Fitting an antibody Fv to a putative pre-16S rRNA nuclease

A surface made of helices, a strand and their connecting loops posed a mixed chemical problem: charged side chains, nonpolar groups and exposed backbone lay close together, and any polar group that a binder buried would need a partner to replace water. The surface belonged to a putative pre-16S rRNA nuclease from Gammaproteobacteria. All structures here were computer models, and all binding outcomes were predicted from them rather than measured.

Target sequence: MSQTVLGFDFGTRRIGVAVGQTQTATAQGIATLRYNQCKIPWEQIDELIQTWQPDMLVVGIAEPADGKETDFLKKTLAFSHQLTTRYGLPIRTVDERLTTQQADALIQDNTPAGKSITPRRKSLRDQLAAELILKTYLNDFRSN

Starting antibody Fv: VH: QITLKESGPTLVKPTQTLTLTCTFSGFLLSKAPPVESWIRQPPGKALEWLASIRHNNRKQYNPSLKSRLTVTKDTSKNQVVLTMTNMDPVDTATYYCARYGDDGGPYWGQGTLVTVSS VL: DIQMTQSPSSLSTSVGDRVTITCRASQDLDYFLAWYQQKPGKAPKLLIYDWLFRLSGVASRFSGSGSGTDFTFTISSLQPEDVATYFCQQYINSSRTFGQGTKLEIK

Modelled complex:
Amino acid sequence: MSQTVLGFDFGTRRIGVAVGQTQTATAQGIATLRYNQCKIPWEQIDELIQTWQPDMLVVGIAEPADGKETDFLKKTLAFSHQLTTRYGLPIRTVDERLTTQQADALIQDNTPAGKSITPRRKSLRDQLAAELILKTYLNDFRSN
Amino acid sequence: QITLKESGPTLVKPTQTLTLTCTFSGFLLSKAPPVESWIRQPPGKALEWLASIRHNNRKQYNPSLKSRLTVTKDTSKNQVVLTMTNMDPVDTATYYCARYGDDGGPYWGQGTLVTVSS
Amino acid sequence: DIQMTQSPSSLSTSVGDRVTITCRASQDLDYFLAWYQQKPGKAPKLLIYDWLFRLSGVASRFSGSGSGTDFTFTISSLQPEDVATYFCQQYINSSRTFGQGTKLEIK
């Protein structure tokens, strides 16, 4: 049976979100969420959960190469815990070390020479990173 | 301060239907975090998850007990209700309600012991 | 369905001793395992999530380690108030299955 999945690219200032389906292994970036007064925008996440009614949650995670935990990894794991406990949904992680680089490269390839990345292009990067994270998960799911 | 309190009968006869109510204080279910759960613990045994309900009324049940369980939410009374049909002496347990906590952990009620006996 | 097996089922030791409890899962949990403490007549209390993060207000003598299928809970120096039953719990799936518990007593 096909499941609807939400994928998250967690960041300290922004969160990219994508939605996908297990049967077709399709993923689409749908939002970039910005923090309200340095707090995770749970009301916006609630709206996405209500709109899309996902069956599963996926979070991108960059494990440190030396096995030592970083402050960012800790924040990402805490976010993952809050997601699954808040919504009562299954949760999985995906290694995002390469997906963020891939998103950056795609955005840079489409940025005119000599210009810095704009807020709109930063938003697209976050959504694309979430989309790549979710696509990675869905490809592994289909291969089972 | 958020508190949860379970209420309902403490003695139920075999085959009867158990109805338990969890009453929430210190926050409103209409504004609440999305998930509330029921868990039970037979005396001296492991905790067993029974059911969860989200603020969008999507419900999840323990597959081994699904045919016997119903969970509902009444936001006007700030309550979550569990119904369990066809009770049997093996269902004797302490029943807890729980919800999402501010620091990521659940808040638990104190629990109510339900004995199933003739 | 994910089965959680704790070892040992009970343990009796002395104040100041190091306590170690293990939890083995039938499936890979990734990071999503929690440790609970339950005192007699009380509801369970969450101590540690993601195997290593203590909740606010939980004493530093409590710690967790492990990943995947094998997890360890440690009390570095047992205190009298730590007498309780300890449970592991998976939260990777909605079913939220628990270990059978480890009863900890002081000699």

Numbering ran sequentially along each chain, without an antibody scheme. Binder residues are marked heavy or light, and unmarked residues belong to the target. Each round began from the best design so far, called the parent sequence.

1. The first round combined heavy R58H and Y100M. Heavy Arg58, in CDR-H2, had formed a salt bridge with target Asp55, and heavy Tyr100, in CDR-H3, had rested against Thr85. Weaker binding was computed for the pair. No reliable pose emerged, so lost charge and lost aromatic packing both remained possible causes.

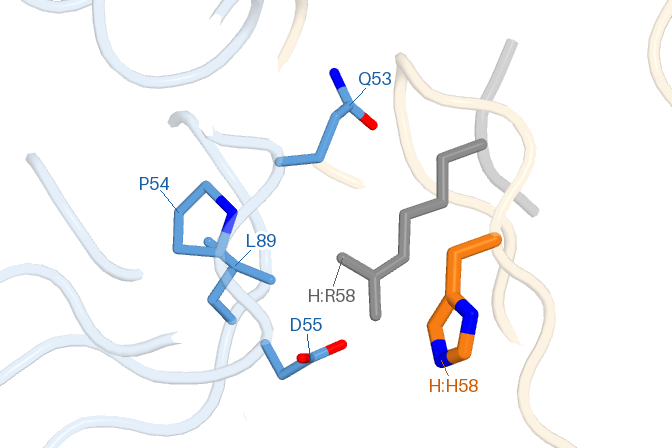
Heavy R58H with target Gln53, Pro54, Asp55 and Leu89; close-ups show the old side chain in gray, the new one in orange and target residues in blue. Each close-up shows one of several predicted models, with close polar atoms joined by dashes; the discussion ignores those that don't recur across predictions.

2. Heavy R54Y replaced a CDR-H2 arginine that had only grazed target Gln53, Pro54, Tyr87 and Leu89. In silico, the substitution lowered affinity. The variant could not be placed with confidence, and the arginine's faint contacts did not explain the result.

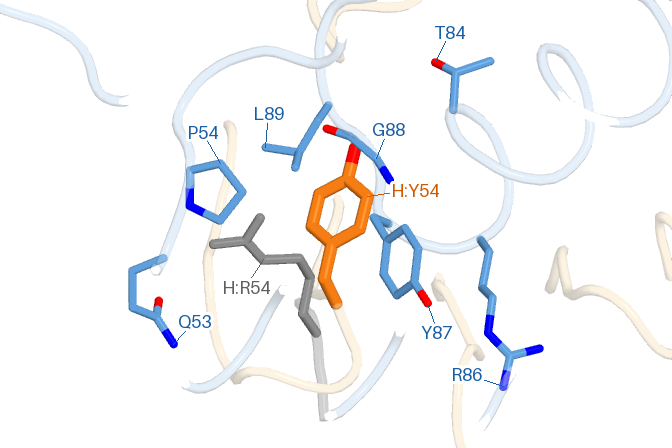
Heavy R54Y, superposed on the parent pose, near target Gln53, Pro54, Tyr87 and Leu89.

3. Heavy N56L changed a CDR-H2 asparagine that had hydrogen-bonded to target Gln53. By the model's reckoning, this variant was a far stronger binder, and it became the parent sequence. The leucine nestled against Asp46, Ile49, Gln50 and Tyr87, and the pose shifted. Heavy Arg54 gained a hydrogen bond to the Thr85 backbone and contact with Arg86, while heavy Pro34 left Arg86. Heavy Val35 met Thr85 but gave up Tyr87 and its backbone bond to Arg86. Covering the nonpolar surfaces of Ile49 and Tyr87 probably favored leucine, although the rearrangement may also have contributed.

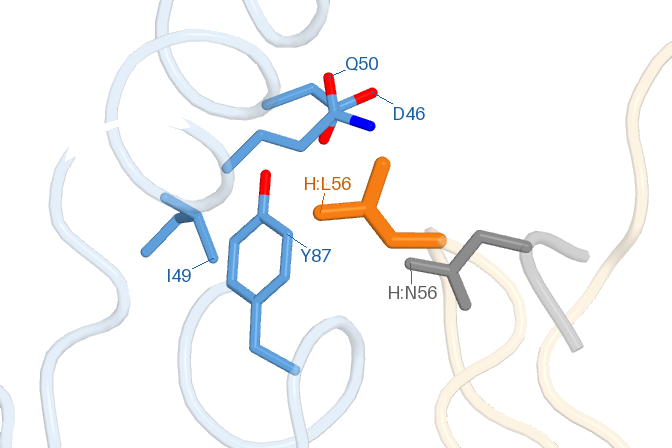
Heavy N56L with target Asp46, Ile49, Gln50 and Tyr87, the earlier binder superposed on the variant's pose.

4. Light F32N replaced a CDR-L1 ring that had lain against target Ser80, Ile91 and Thr93. With this substitution engineered in, the binder was predicted to be a much looser partner. The asparagine merely brushed Thr84 and Ile91, and light Ser94 lost contact with Gly88. A small polar amide apparently could not cover the surface that the ring had occupied.

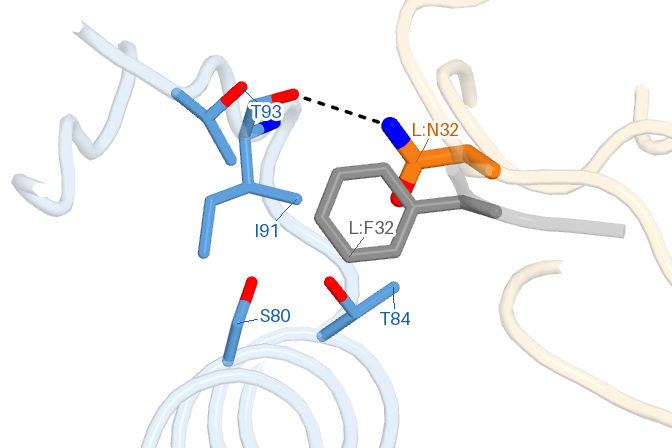
Light F32N with target Ser80, Thr84, Ile91 and Thr93.

5. Heavy Y100F and D102T altered CDR-H3, where the tyrosine had touched target Thr85 and the aspartate had formed a salt bridge with Arg86. Predicted affinity fell steeply relative to the parent sequence. No dependable pose was found. Losing the charge pair was a plausible cause, but its effect could not be separated from that of removing the tyrosine hydroxyl.

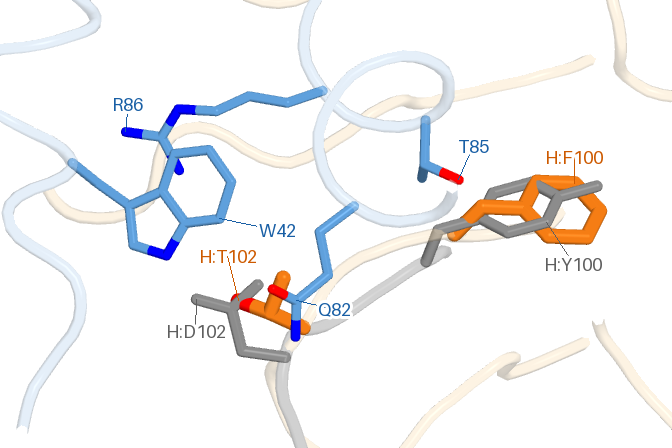
Heavy Y100F and D102T with target Trp42, Gln82, Thr85 and Arg86.

6. Heavy G104N, in CDR-H3, accompanied light N93G, in CDR-L3. Heavy Gly104 had made no persistent contact, whereas light Asn93 had leaned on target Pro90. Under these substitutions, modelled binding was better, and both entered the parent sequence. Heavy Asn104 found no steady partner, and light Gly93 only skimmed Thr84, Leu89 and Pro90. Heavy Arg58 gained contact with Tyr87, while light Ser94 lost Gly88. Glycine may have eased the fit of CDR-L3, but neither substitution was tested alone.

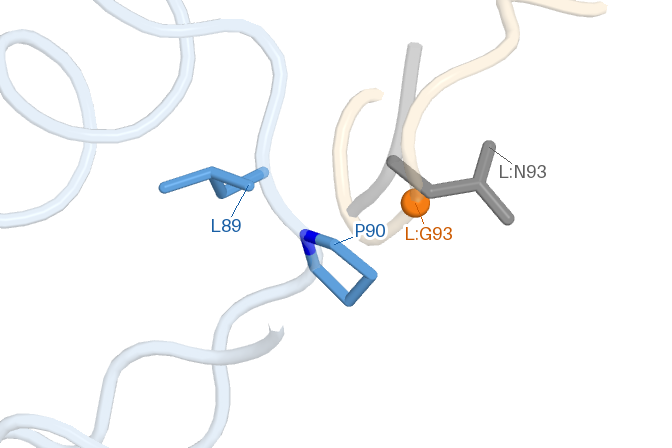
Light N93G with target Leu89 and Pro90.

7. Heavy P34L and Q60R were made together. The CDR-H1 proline had no lasting contact, while the CDR-H2 glutamine had touched target Gly88 and hydrogen-bonded to its backbone. Much weaker binding was computed for the pair. The complex had no trustworthy pose, and this round alone could not apportion the loss.

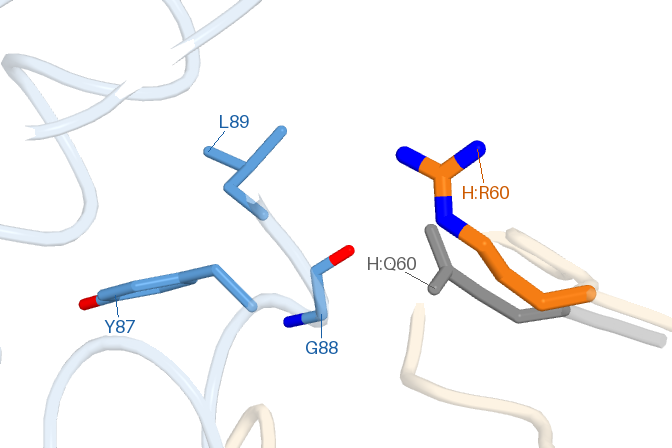
Heavy Q60R, superposed on the parent pose, with target Tyr87, Gly88 and Leu89.

8. Heavy P34L was made alone, changing only the proline that lacked a steady target partner. In silico, it lowered affinity. The leucine likewise made no steady contact; heavy His55 gained a hydrogen bond to Asp46, and light Tyr49 lost one to His81. These changes gave no clear explanation, though proline's rigid ring may have helped shape CDR-H1.

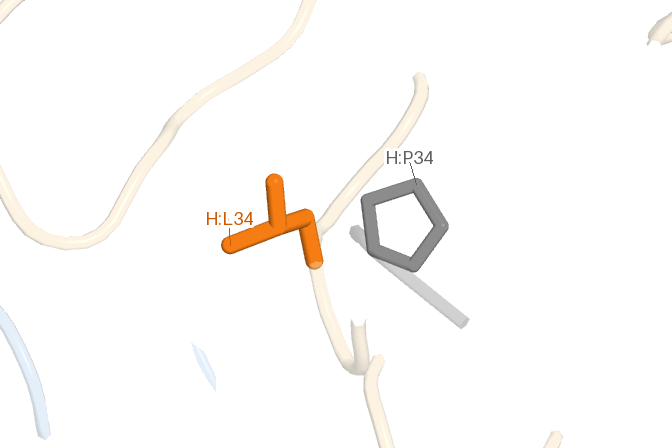
Heavy P34L, with no target residue near enough to draw.

9. Heavy R54Y returned in a new setting, with the arginine now bonded to the backbone of target Thr85 and lying along Arg86, Tyr87 and Gly88. By the model's reckoning, the variant was a weaker binder than the parent sequence. Tyrosine touched the same stretch but lacked the hydrogen bond. Contacts elsewhere were reshuffled: heavy His55, for example, bonded to Asp46 as heavy Leu56 left it. Since tyrosine fared worse in both settings, its rigid ring probably suited this position less than a flexible, charged side chain.

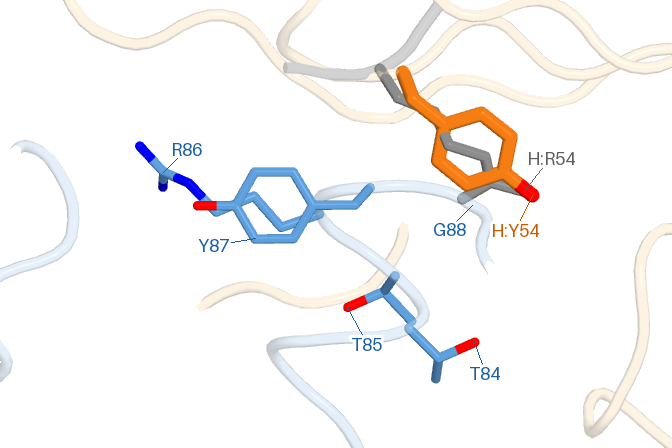
Heavy R54Y with target Thr85, Arg86, Tyr87 and Gly88.

10. Heavy Q60R was made alone, replacing the glutamine bonded to the backbone of target Gly88. With arginine engineered in, the binder was expected to be a far looser partner. No convincing pose resulted. The longer, charged side chain may not have fitted against the target backbone, and this substitution could by itself have accounted for round 7.

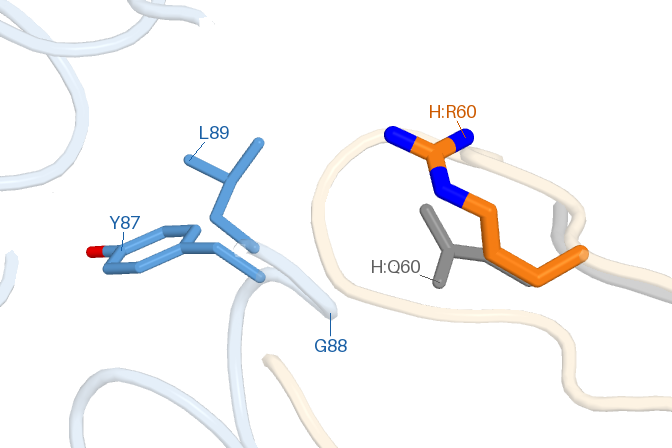
Heavy Q60R beside target Tyr87, Gly88 and Leu89, overlaid on the parent pose.

11. Heavy D102E lengthened a CDR-H3 aspartate that by now only grazed target Gln82. Predicted affinity stayed about level, and the parent sequence was retained. Glutamate made no steady contact, suggesting that either acid was tolerated at this margin. The bond from light Tyr49 to His81 disappeared without evident cost.

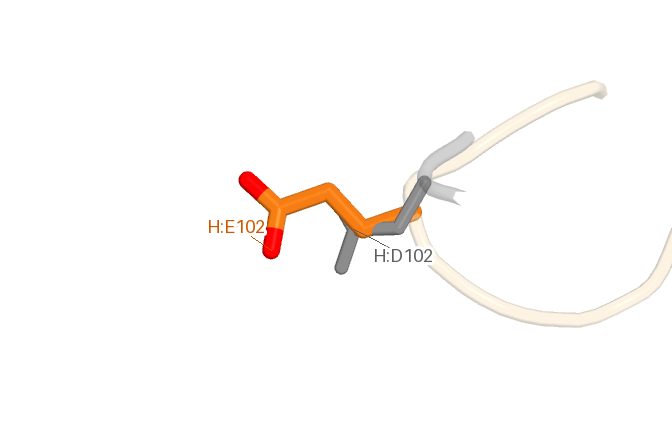
Heavy D102E, with no target residue near enough to draw.

12. Light Y31H changed a CDR-L1 tyrosine that had contacted target Ile61 and Leu77 and hydrogen-bonded to Glu63. Under this substitution, modelled binding was essentially unaffected, and the parent sequence stood. Histidine made only glancing contacts. Light Tyr49 lost its bond to His81 but reached Ala78, and light Asp50 reached Leu77, so new packing may have offset the losses.

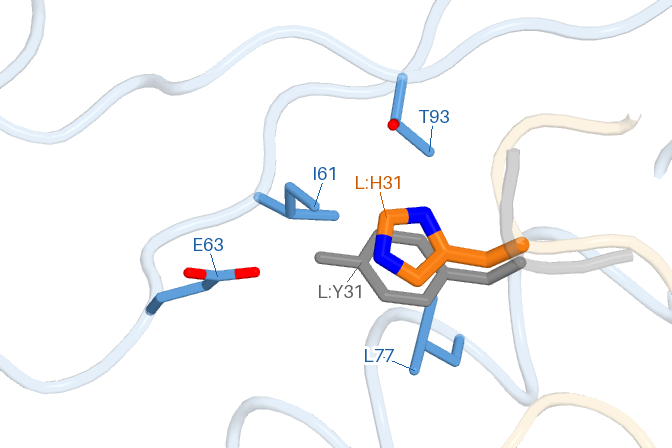
Light Y31H with target Ile61, Glu63, Leu77 and Thr93.

13. Light F32Q and F53L removed two aromatic rings. Light Phe32 had covered target Ser80, Ile91, Arg92 and Thr93, and light Phe53, in CDR-L2, had touched Ala78. Much weaker binding was computed for the pair. Glutamine held only Ile91, bonding to its backbone, and leucine met Leu77. Among other changes, heavy Val35 lost Arg86 and heavy Tyr100 lost Thr85. The result fitted the need for a ring at light position 32 suggested by round 4, although light F53L may have contributed.

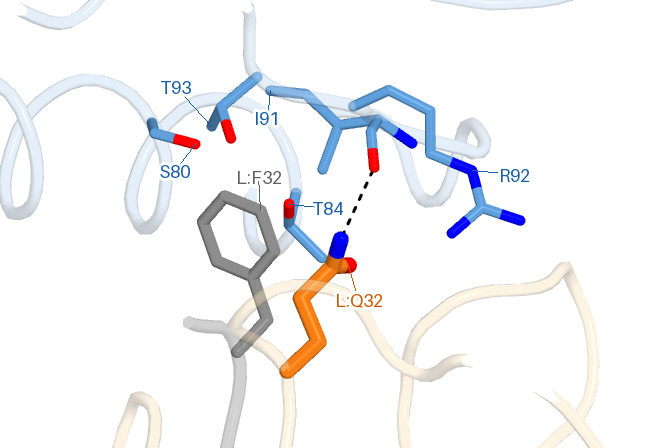
Light F32Q with target Ser80, Ile91, Arg92 and Thr93.

14. Heavy V35W enlarged a CDR-H1 valine that had sat against target Thr85 and Arg86. In silico, it lowered affinity sharply. The variant's placement was uncertain, but the indole was probably too bulky for the space that valine had filled.

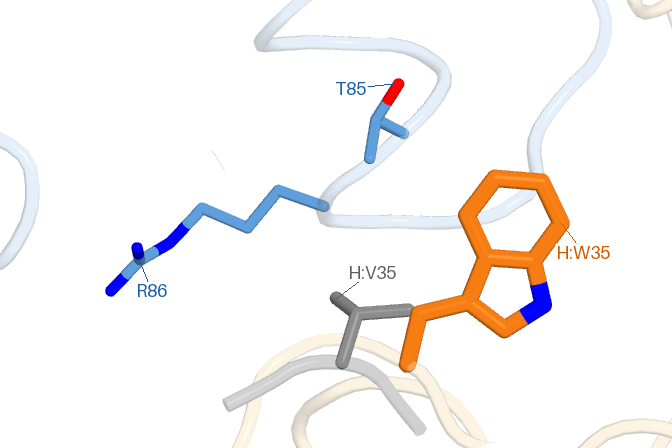
Heavy V35W with target Thr85 and Arg86.

15. Light F32Q was paired with light W51Y. The phenylalanine had spanned target Ser80 and Ile91 through Thr93, and the CDR-L2 tryptophan had rested on Glu69. By the model's reckoning, the variant was a far weaker binder than the parent sequence. Its contacts could not be assigned reliably. Loss of light Phe32 was again the likely cause, with the tryptophan's role unresolved.

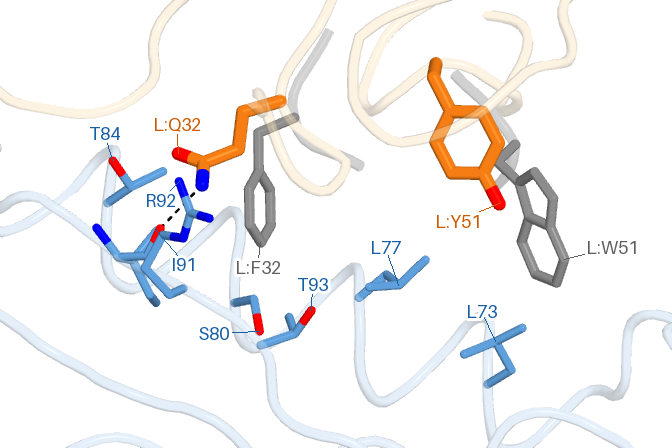
Light F32Q and W51Y with target Leu73, Leu77, Ser80, Ile91 and Thr93.

16. Light G93Y replaced the CDR-L3 glycine that had lightly touched target Thr84, Leu89 and Pro90. With tyrosine engineered in, the binder was predicted to be a much looser partner. The tyrosine hydrogen-bonded to Arg92, and light Leu52 reached Glu69, but light Ile92 lost its backbone pairing with Ile91 and light Arg96 lost a bond to Thr84. The large ring probably displaced the loop from those anchors.

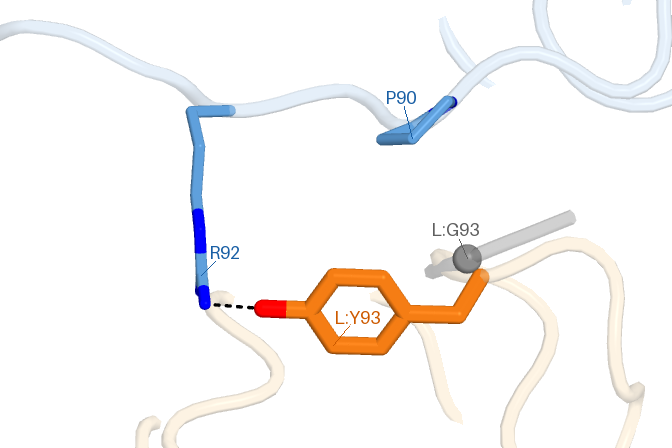
Light G93Y with target Pro90 and Arg92.

The best design was that of round 6, carrying heavy N56L, heavy G104N and light N93G. It was predicted to bind far better than the starting Fv, with moderate confidence in the modelled interface.

Final sequence: VH: QITLKESGPTLVKPTQTLTLTCTFSGFLLSKAPPVESWIRQPPGKALEWLASIRHLNRKQYNPSLKSRLTVTKDTSKNQVVLTMTNMDPVDTATYYCARYGDDNGPYWGQGTLVTVSS VL: DIQMTQSPSSLSTSVGDRVTITCRASQDLDYFLAWYQQKPGKAPKLLIYDWLFRLSGVASRFSGSGSGTDFTFTISSLQPEDVATYFCQQYIGSSRTFGQGTKLEIK

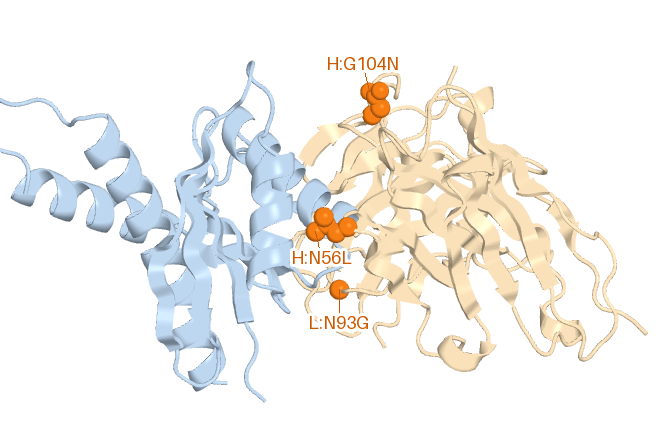
The whole final complex, with the target in pale blue, the binder in pale orange and side chains that differ from the start as orange spheres.

The predictions favored nonpolar packing in two places: leucine at heavy position 56 against target Ile49 and Tyr87, and phenylalanine at light position 32 across Ser80 and the strand from Ile91 to Thr93. Between them, the favored design hydrogen-bonded to the target backbone through heavy Arg54, His55, Arg58 and Gln60 and light Ile92 and Arg96. This close approach appeared to suit compact residues, namely valine at heavy position 35 and glycine at light position 93, with proline retained at heavy position 34. Histidine at light position 31 and glutamate at heavy position 102 were tolerated. The predictions argued against polar amides in place of light Phe32, arginine in place of heavy Gln60, and large aromatic rings at heavy positions 35 and 54 or light position 93.